The target is a hemerythrin-like domain-containing protein from Cytophagales: MVTWEERFETGFEEIDEQHQSLFNYINDLEECLNDRYFEGPRIEIILNFFQMFCATHFSLEESCMLKEHCSAYEQNKEAHGKFLDYYKKFRVNYKPAKNKEVLLKEFHEVLIKWLVNHIMKIDMKLKKGK

The starting binder is: RPSRRAEEILKEMEHRSDYLLNKFLRLKEEVKEKRETDDDDDDEIDDIILASAAKTFREHQEFLDESKALLQ

Co-folded model of the target and the binder:
Amino acid sequence: MVTWEERFETGFEEIDEQHQSLFNYINDLEECLNDRYFEGPRIEIILNFFQMFCATHFSLEESCMLKEHCSAYEQNKEAHGKFLDYYKKFRVNYKPAKNKEVLLKEFHEVLIKWLVNHIMKIDMKLKKGK
Amino acid sequence: RPSRRAEEILKEMEHRSDYLLNKFLRLKEEVKEKRETDDDDDDEIDDIILASAAKTFREHQEFLDESKALLQ
């Protein structure tokens, strides 16, 4: 489980609200692991939601960096692309997998590490006075 | 329990669809007004942002349609 803290705030309200939504997604995914919900419409809708939410959130964040002339724009765009490629591969592997619990647990751990690191190292360059 | 969360997520996707469309339409209007003042410095940046917003909205709608079909 991840908990939102002040240290994650970029100062851009829409971005910060959407980062909080991503933390909620991580926690919802943990609930699926605990309840052993690995197949069916619910998990597919959750995975669709996450893919779409990330794509649109990344677009908003990149646009914000362009408008602000943030030096991290190209770094952020590259990191976002790599993560979406990773996620698409995860989905392709997950659908036919017989070991879905292992894959979902591994993805959940990767997601937590990637998101926290991404916010703290790249997105924080949006913070005012930087 | 499973269907309740799937329905809640689907409603959130529909609300986000409205958000994305409104944001795109507002952005188009802002760019239009900006170009009427002959500000050339940002034309490439504005075009990138508009294209990205349009692309992500189309992708969002595809996933929304897929998710609606799964819940039927």

The site lies mostly on the target's helices. A hydrophobic stretch runs through target I45, I46, F49, M52 and F53, with Y37 and R42 at one end. Toward the other end, target L60 and L66 sit among polar residues such as E14, T56, S59, S63 and K67. The binder lays two helices across this surface.

All structures and binding outcomes here are computed, and none is measured in the lab. Each step makes substitutions in the binder and is compared with the working design, the best one so far.

## Step 1: positions 2 and 23

Is predicted binding better after P2→D/K23→R, or not? Better, yes. Binder P2 only rests against target Y37 and R42, whereas D2 hydrogen-bonds to the tyrosine and forms a salt bridge with the arginine, a plausible source of the gain. Binder R23 stays on target L60 but gives up the lysine's salt bridge to target E14, which binder R26 takes over. Both substitutions enter the working design.

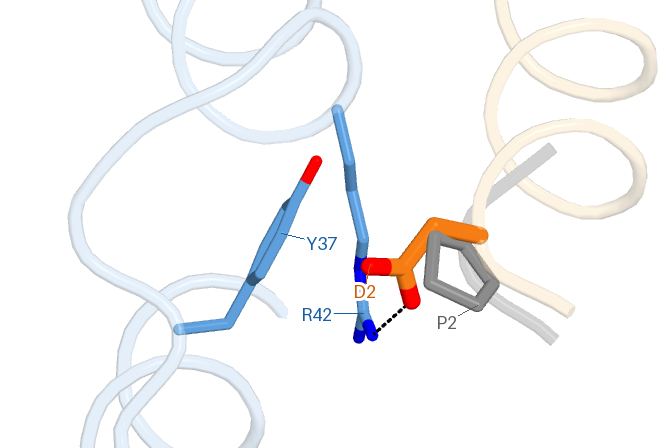
P2→D beside target Y37 and R42, with the old side chain gray, the new one orange and target residues blue. These views use one predicted model apiece and draw its polar contacts as dashes; some don't hold up in repeat predictions, and the text doesn't count them.

## Step 2: positions 12, 23, 45 and 60

Does E12→I/R23→I/I45→Y/H60→I make a worse binder than the working design? Yes, it is predicted to bind worse. The binder adopts a different pose. Its residue 23 moves from target L60 to Q18, F53 and T56, its residue 45 leaves target L66, and its residue 60 trades target M52 for F49. With so much rearranged, no single substitution can be blamed.

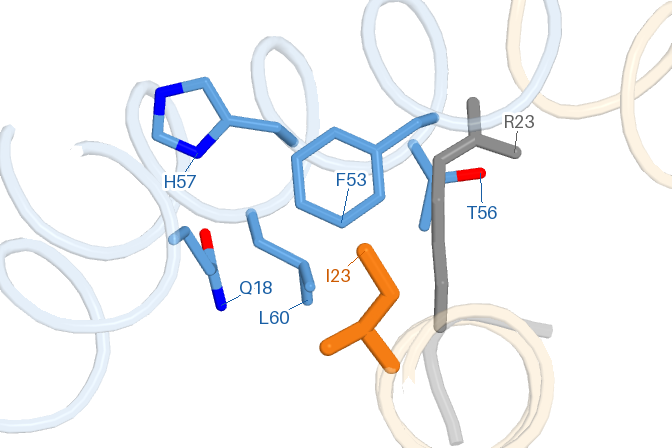
R23→I near target Q18, F53, T56 and L60, with the old binder laid onto the new pose.

## Step 3: positions 26, 30, 45 and 66

Is R26→Q/E30→T/I45→F/E66→M worth synthesizing for tighter binding? No, it is expected to bind worse. Neutral side chains at binder positions 26 and 30 end the salt bridges to target E14 and K67. Binder F45 adds target S63 and K67 to its L66 contact, but the pose shifts, and the extra packing apparently cannot make up for the losses.

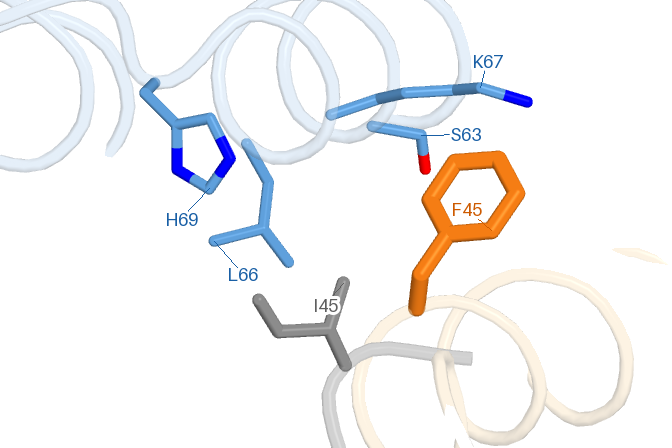
I45→F beside target S63, L66 and K67.

## Step 4: positions 30 and 63

Tighter or looser binding after E30→F/F63→W? Much looser, by prediction. The binder can no longer be placed reliably, so its new contacts are unknown. Phenylalanine cannot replace the salt bridge from binder E30 to target K67, and tryptophan may be too bulky where binder F63 fits against target N48, Q51 and M52.

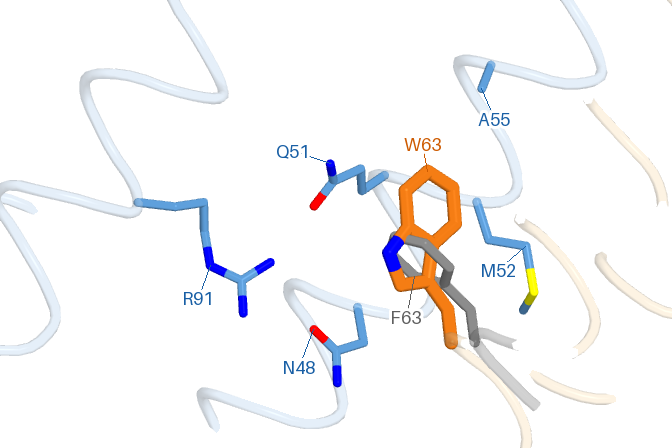
F63→W beside target N48, Q51 and M52.

## Step 5: positions 2, 16, 45 and 63

Does D2→E/R16→K/I45→A/F63→M improve predicted binding? No, it worsens it. Binder E2 keeps target Y37 but loses the salt bridge to R42. Binder R16 hydrogen-bonds to target Q18 and T56 and lies against M52 and F53, and of these the lysine retains only F53. Binder M63 loses target Q51, while A45 still reaches target L66. Several modest losses probably add up.

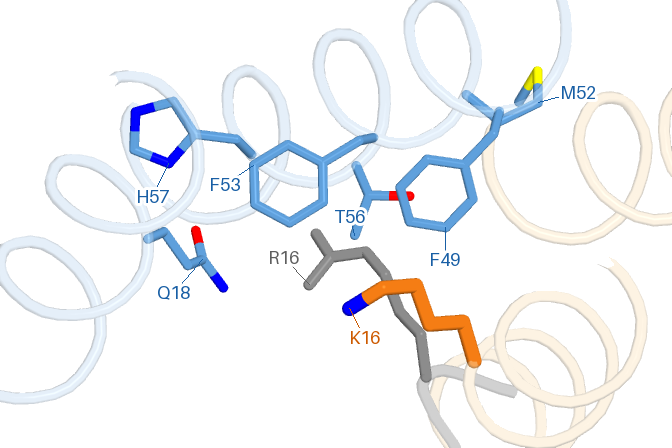
R16→K among target Q18, M52, F53 and T56.

## Step 6: positions 10, 16, 49 and 50

Is the binder worse after L10→V/R16→L/I49→G/L50→A? Yes, its modelled binding is far worse. Binder L16 lies on target F49 and F53, without the arginine's hydrogen bonds. Binder I49 rests on target S63 and K67, and glycine, which has no side chain and tends to destabilize helices, loses both. Neighbouring contacts on the binder's second helix go too: I45 leaves target L66, and S52 loses its hydrogen bond to target S59.

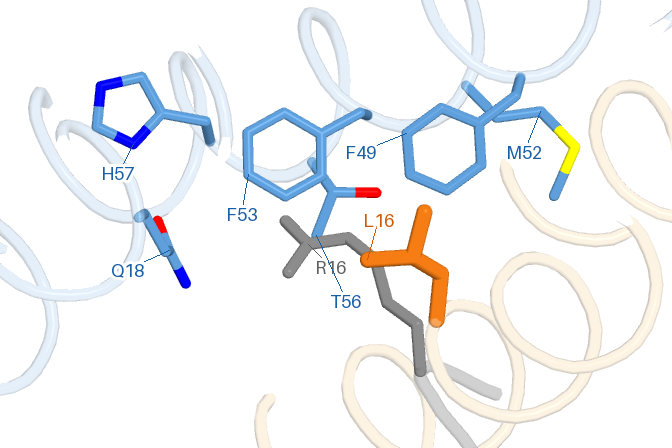
R16→L among target Q18, F49, M52, F53 and T56.

## Step 7: positions 9, 12, 66 and 67

Would I9→V/E12→L/E66→Q/S67→T be worth making for tighter binding? Probably not; predicted binding looks unchanged. The shorter binder V9 keeps target I45 and F49 but loses I46, while binder L12 settles onto target F49. Binder T67 exchanges the serine's hydrogen bond to target N48 for contact with target I45. These trades seem to cancel, and the working design stays as it is.

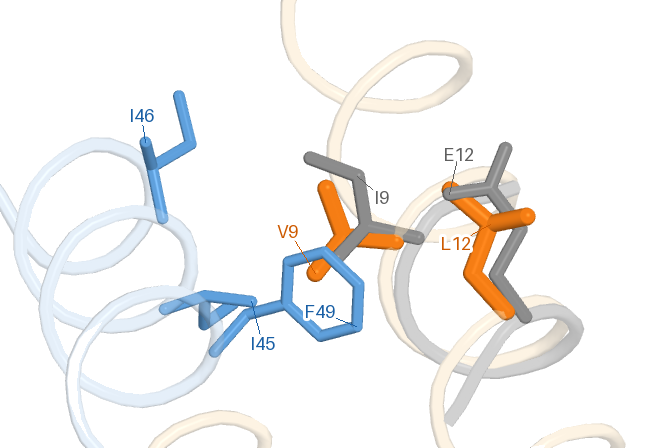
I9→V and E12→L beside target I45, I46 and F49.

## Step 8: positions 20, 23 and 48

Is the predicted grip tighter or looser after L20→A/R23→M/I48→R? Far looser. No trustworthy pose emerges. In the working design, binder L20, R23 and I48 cover target T56, L60 and L66, respectively. Shrinking the first could leave a gap, and arginine at the third brings a charge toward a leucine, but these remain guesses.

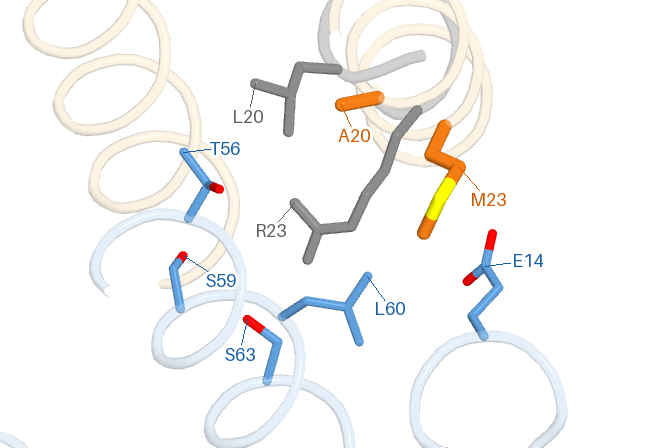
R23→M and L20→A near target E14, T56 and L60, with the variant laid onto the earlier pose.

## Step 9: positions 5, 16, 59 and 60

Is computed binding better after R5→E/R16→F/E59→L/H60→S, or not? Better, yes. Binder F16 gives up the arginine's hydrogen bonds but keeps target M52 and F53, hydrophobic partners that suit an aromatic ring. Binder E5 loses a salt bridge to target D28 and contact with R42, though it also removes a positive charge near that arginine. Binder S60 stays on target M52, and L59 only brushes target A55. The credit cannot be divided, and all four are carried forward.

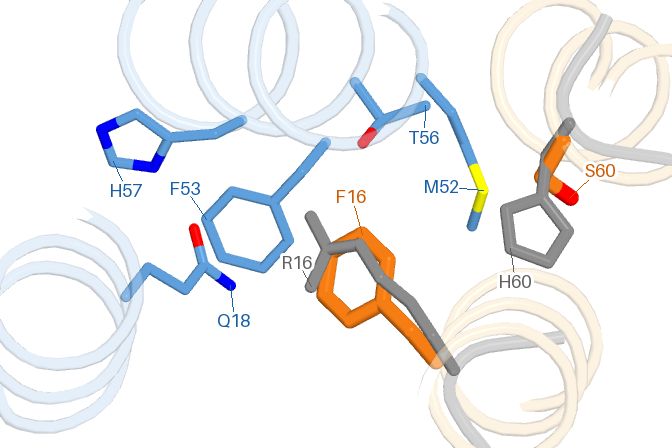
R16→F and H60→S near target Q18, M52, F53 and T56.

## Step 10: positions 6, 56, 63 and 66

Does A6→E/T56→L/F63→T/E66→T bind worse than the working design? Yes, the prediction is worse. Binder E6 adds target P41, I45 and a hydrogen bond to the R42 backbone, and binder L56 adds target S59. However, the small binder T63 no longer reaches target Q51, and binder Y19 stops packing against target E14 and L60. These losses may outweigh the additions.

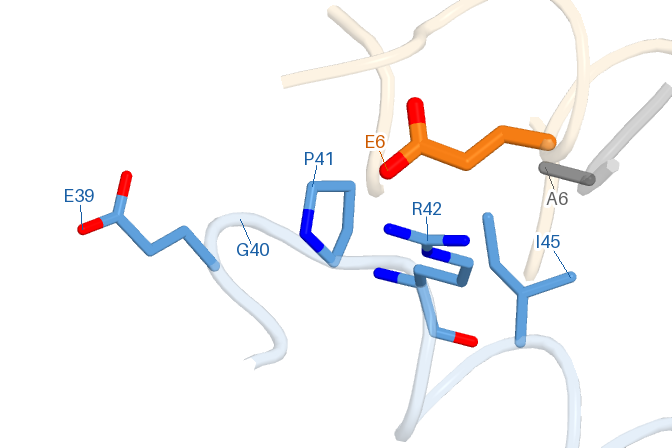
A6→E beside target P41, R42 and I45.

## Step 11: positions 10 and 19

Is L10→H/Y19→W worth synthesizing for a tighter hold? Probably not; modelled binding is about the same. Binder residue 10 only grazes target I45 either way. Binder W19 still covers target E14 and L60 but lacks the tyrosine's hydrogen bond to E14, which suggests that this bond is dispensable. Neither substitution is kept.

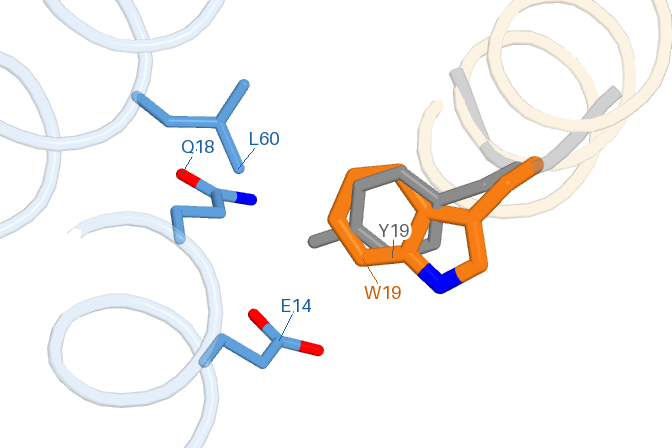
Y19→W beside target E14, Q18 and L60.

## Step 12: positions 9, 20 and 42

Tighter or looser after I9→V/L20→I/D42→E? Tighter, as computed. Binder I20 keeps target T56 and swaps L60 for M52. Binder V9 holds target I45 and I46 and releases F49, which binder F16 now reaches. Binder E42, in the loop, just skims target H69. A better fit along the hydrophobic stretch may explain the gain, though I9→V also appears in the neutral step 7. All three join the working design.

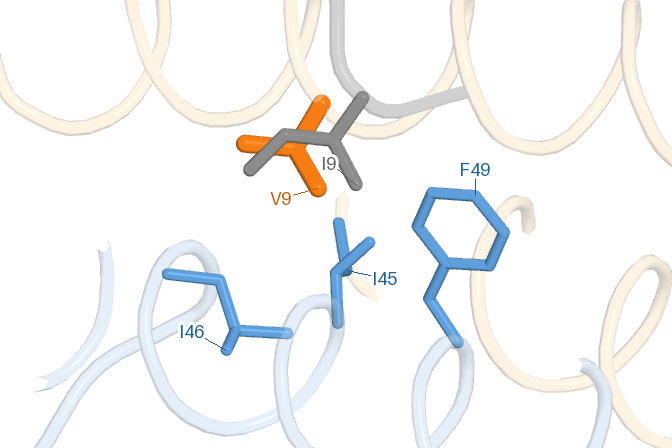
I9→V beside target I45, I46 and F49.

## Step 13: positions 10 and 45

Does L10→V/I45→V improve predicted binding? No, it is essentially unchanged. Binder V45 still rests on target L66, so a slightly smaller branched side chain seems sufficient there. Binder V10 makes firmer contact with target I45, while binder A6 and L71 lose target P41. The working design stands.

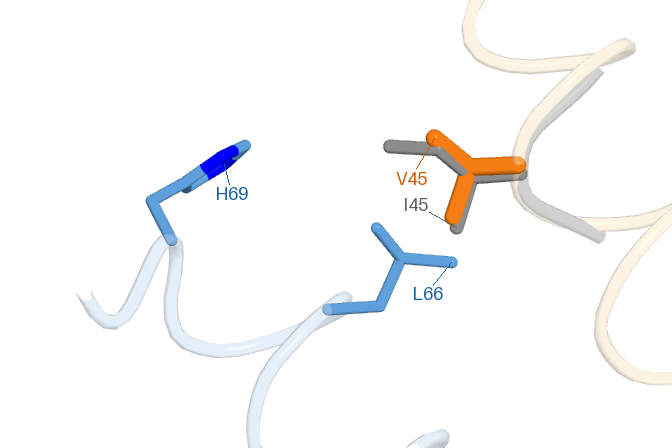
I45→V beside target L66 and H69.

## Step 14: positions 49 and 63

Is the binder worse after I49→L/F63→M? No, it is predicted to bind about the same. Binder L49 keeps target S63 and K67, and binder M63 keeps target N48, Q51 and M52. Position 63 therefore seems not to need a ring, and F63→M alone is unlikely to explain step 5. The pair is not adopted.

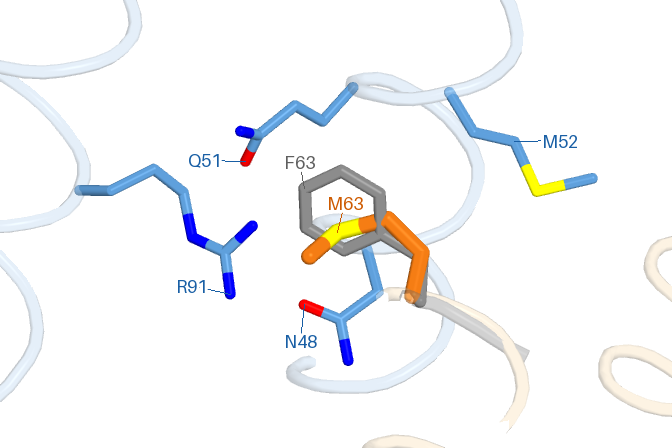
F63→M beside target N48, Q51 and M52.

## Step 15: positions 16, 19 and 23

Is F16→Y/Y19→R/R23→E worth making for tighter binding? No, it is expected to bind far worse. The pose changes, and none of the three new residues keeps a lasting hold on the target. Binder F16 loses its seat on target F49, M52, F53 and T56, binder Y19 its hydrogen bonds to target E14 and Q18, and binder R23 those to target S59 and S63. A hydroxyl may suit the hydrophobic patch poorly, and binder E23 could repel target E14.

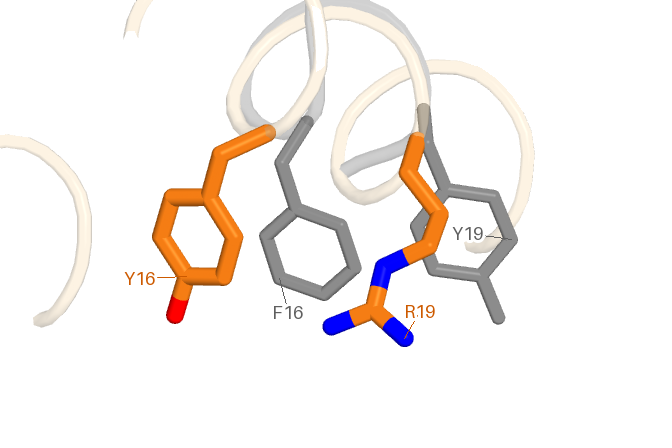
F16→Y and Y19→R, with the old binder laid onto the new pose and no target residue close enough to draw.

## Step 16: positions 6, 12, 52 and 63

Tighter or looser after A6→L/E12→A/S52→K/F63→A? Looser, by prediction. Binder L6 keeps target P41 and R42, and binder A12 removes a like charge near target D28. Binder K52 trades the serine's hydrogen bond to target S59 for a salt bridge with target E62. The likelier costs are that binder A63 retains only target M52, losing N48 and Q51, and that binder R23 loses its hydrogen bonds to target S59 and S63.

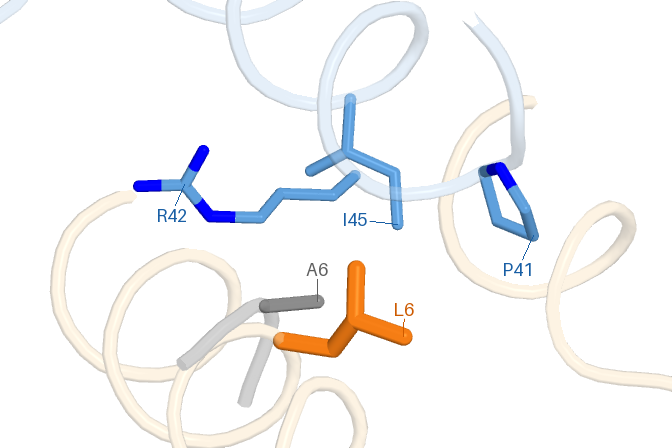
A6→L beside target P41, R42 and I45.

## What this target wants

The best design carries the substitutions from steps 1, 9 and 12. It has a confidently modelled interface and is predicted to bind far better than the start: RDSREAEEVLKEMEHFSDYILNRFLRLKEEVKEKRETDDDDEDEIDDIILASAAKTFRLSQEFLDESKALLQ

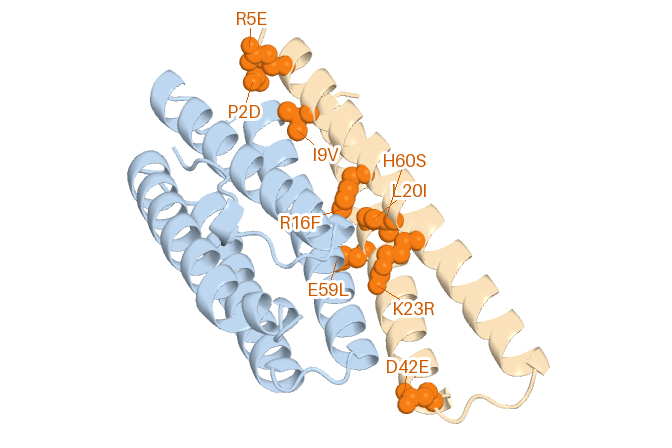
The final complex, with the target pale blue, the binder pale orange and side chains that differ from the start as orange spheres.

Because substitutions come in groups, the preferences at single positions are inferences. The predictions favor hydrophobic cover from target I45 to T56, supplied by binder V9, M13, F16 and I20. Opposite target N48, Q51 and M52, binder position 63 suits phenylalanine or methionine, while threonine, alanine and tryptophan appear only in poorer variants. Binder positions 45, 48 and 49 suit medium aliphatic side chains facing target S63, L66 and K67.

Around this core, the predictions favor an aromatic residue at binder position 19 and arginine at 26 by target E14, along with arginine at 23 by target S59, L60 and S63. Acidic residues suit the binder's N-terminal end near target R42, where E5 rather than D2 makes the salt bridge in the final model.

The changes to avoid are those that accompany predicted losses: glycine at binder position 49, alanine at 20, a charge at 48, aromatics at 45, and a hydrophobic or acidic residue at 23.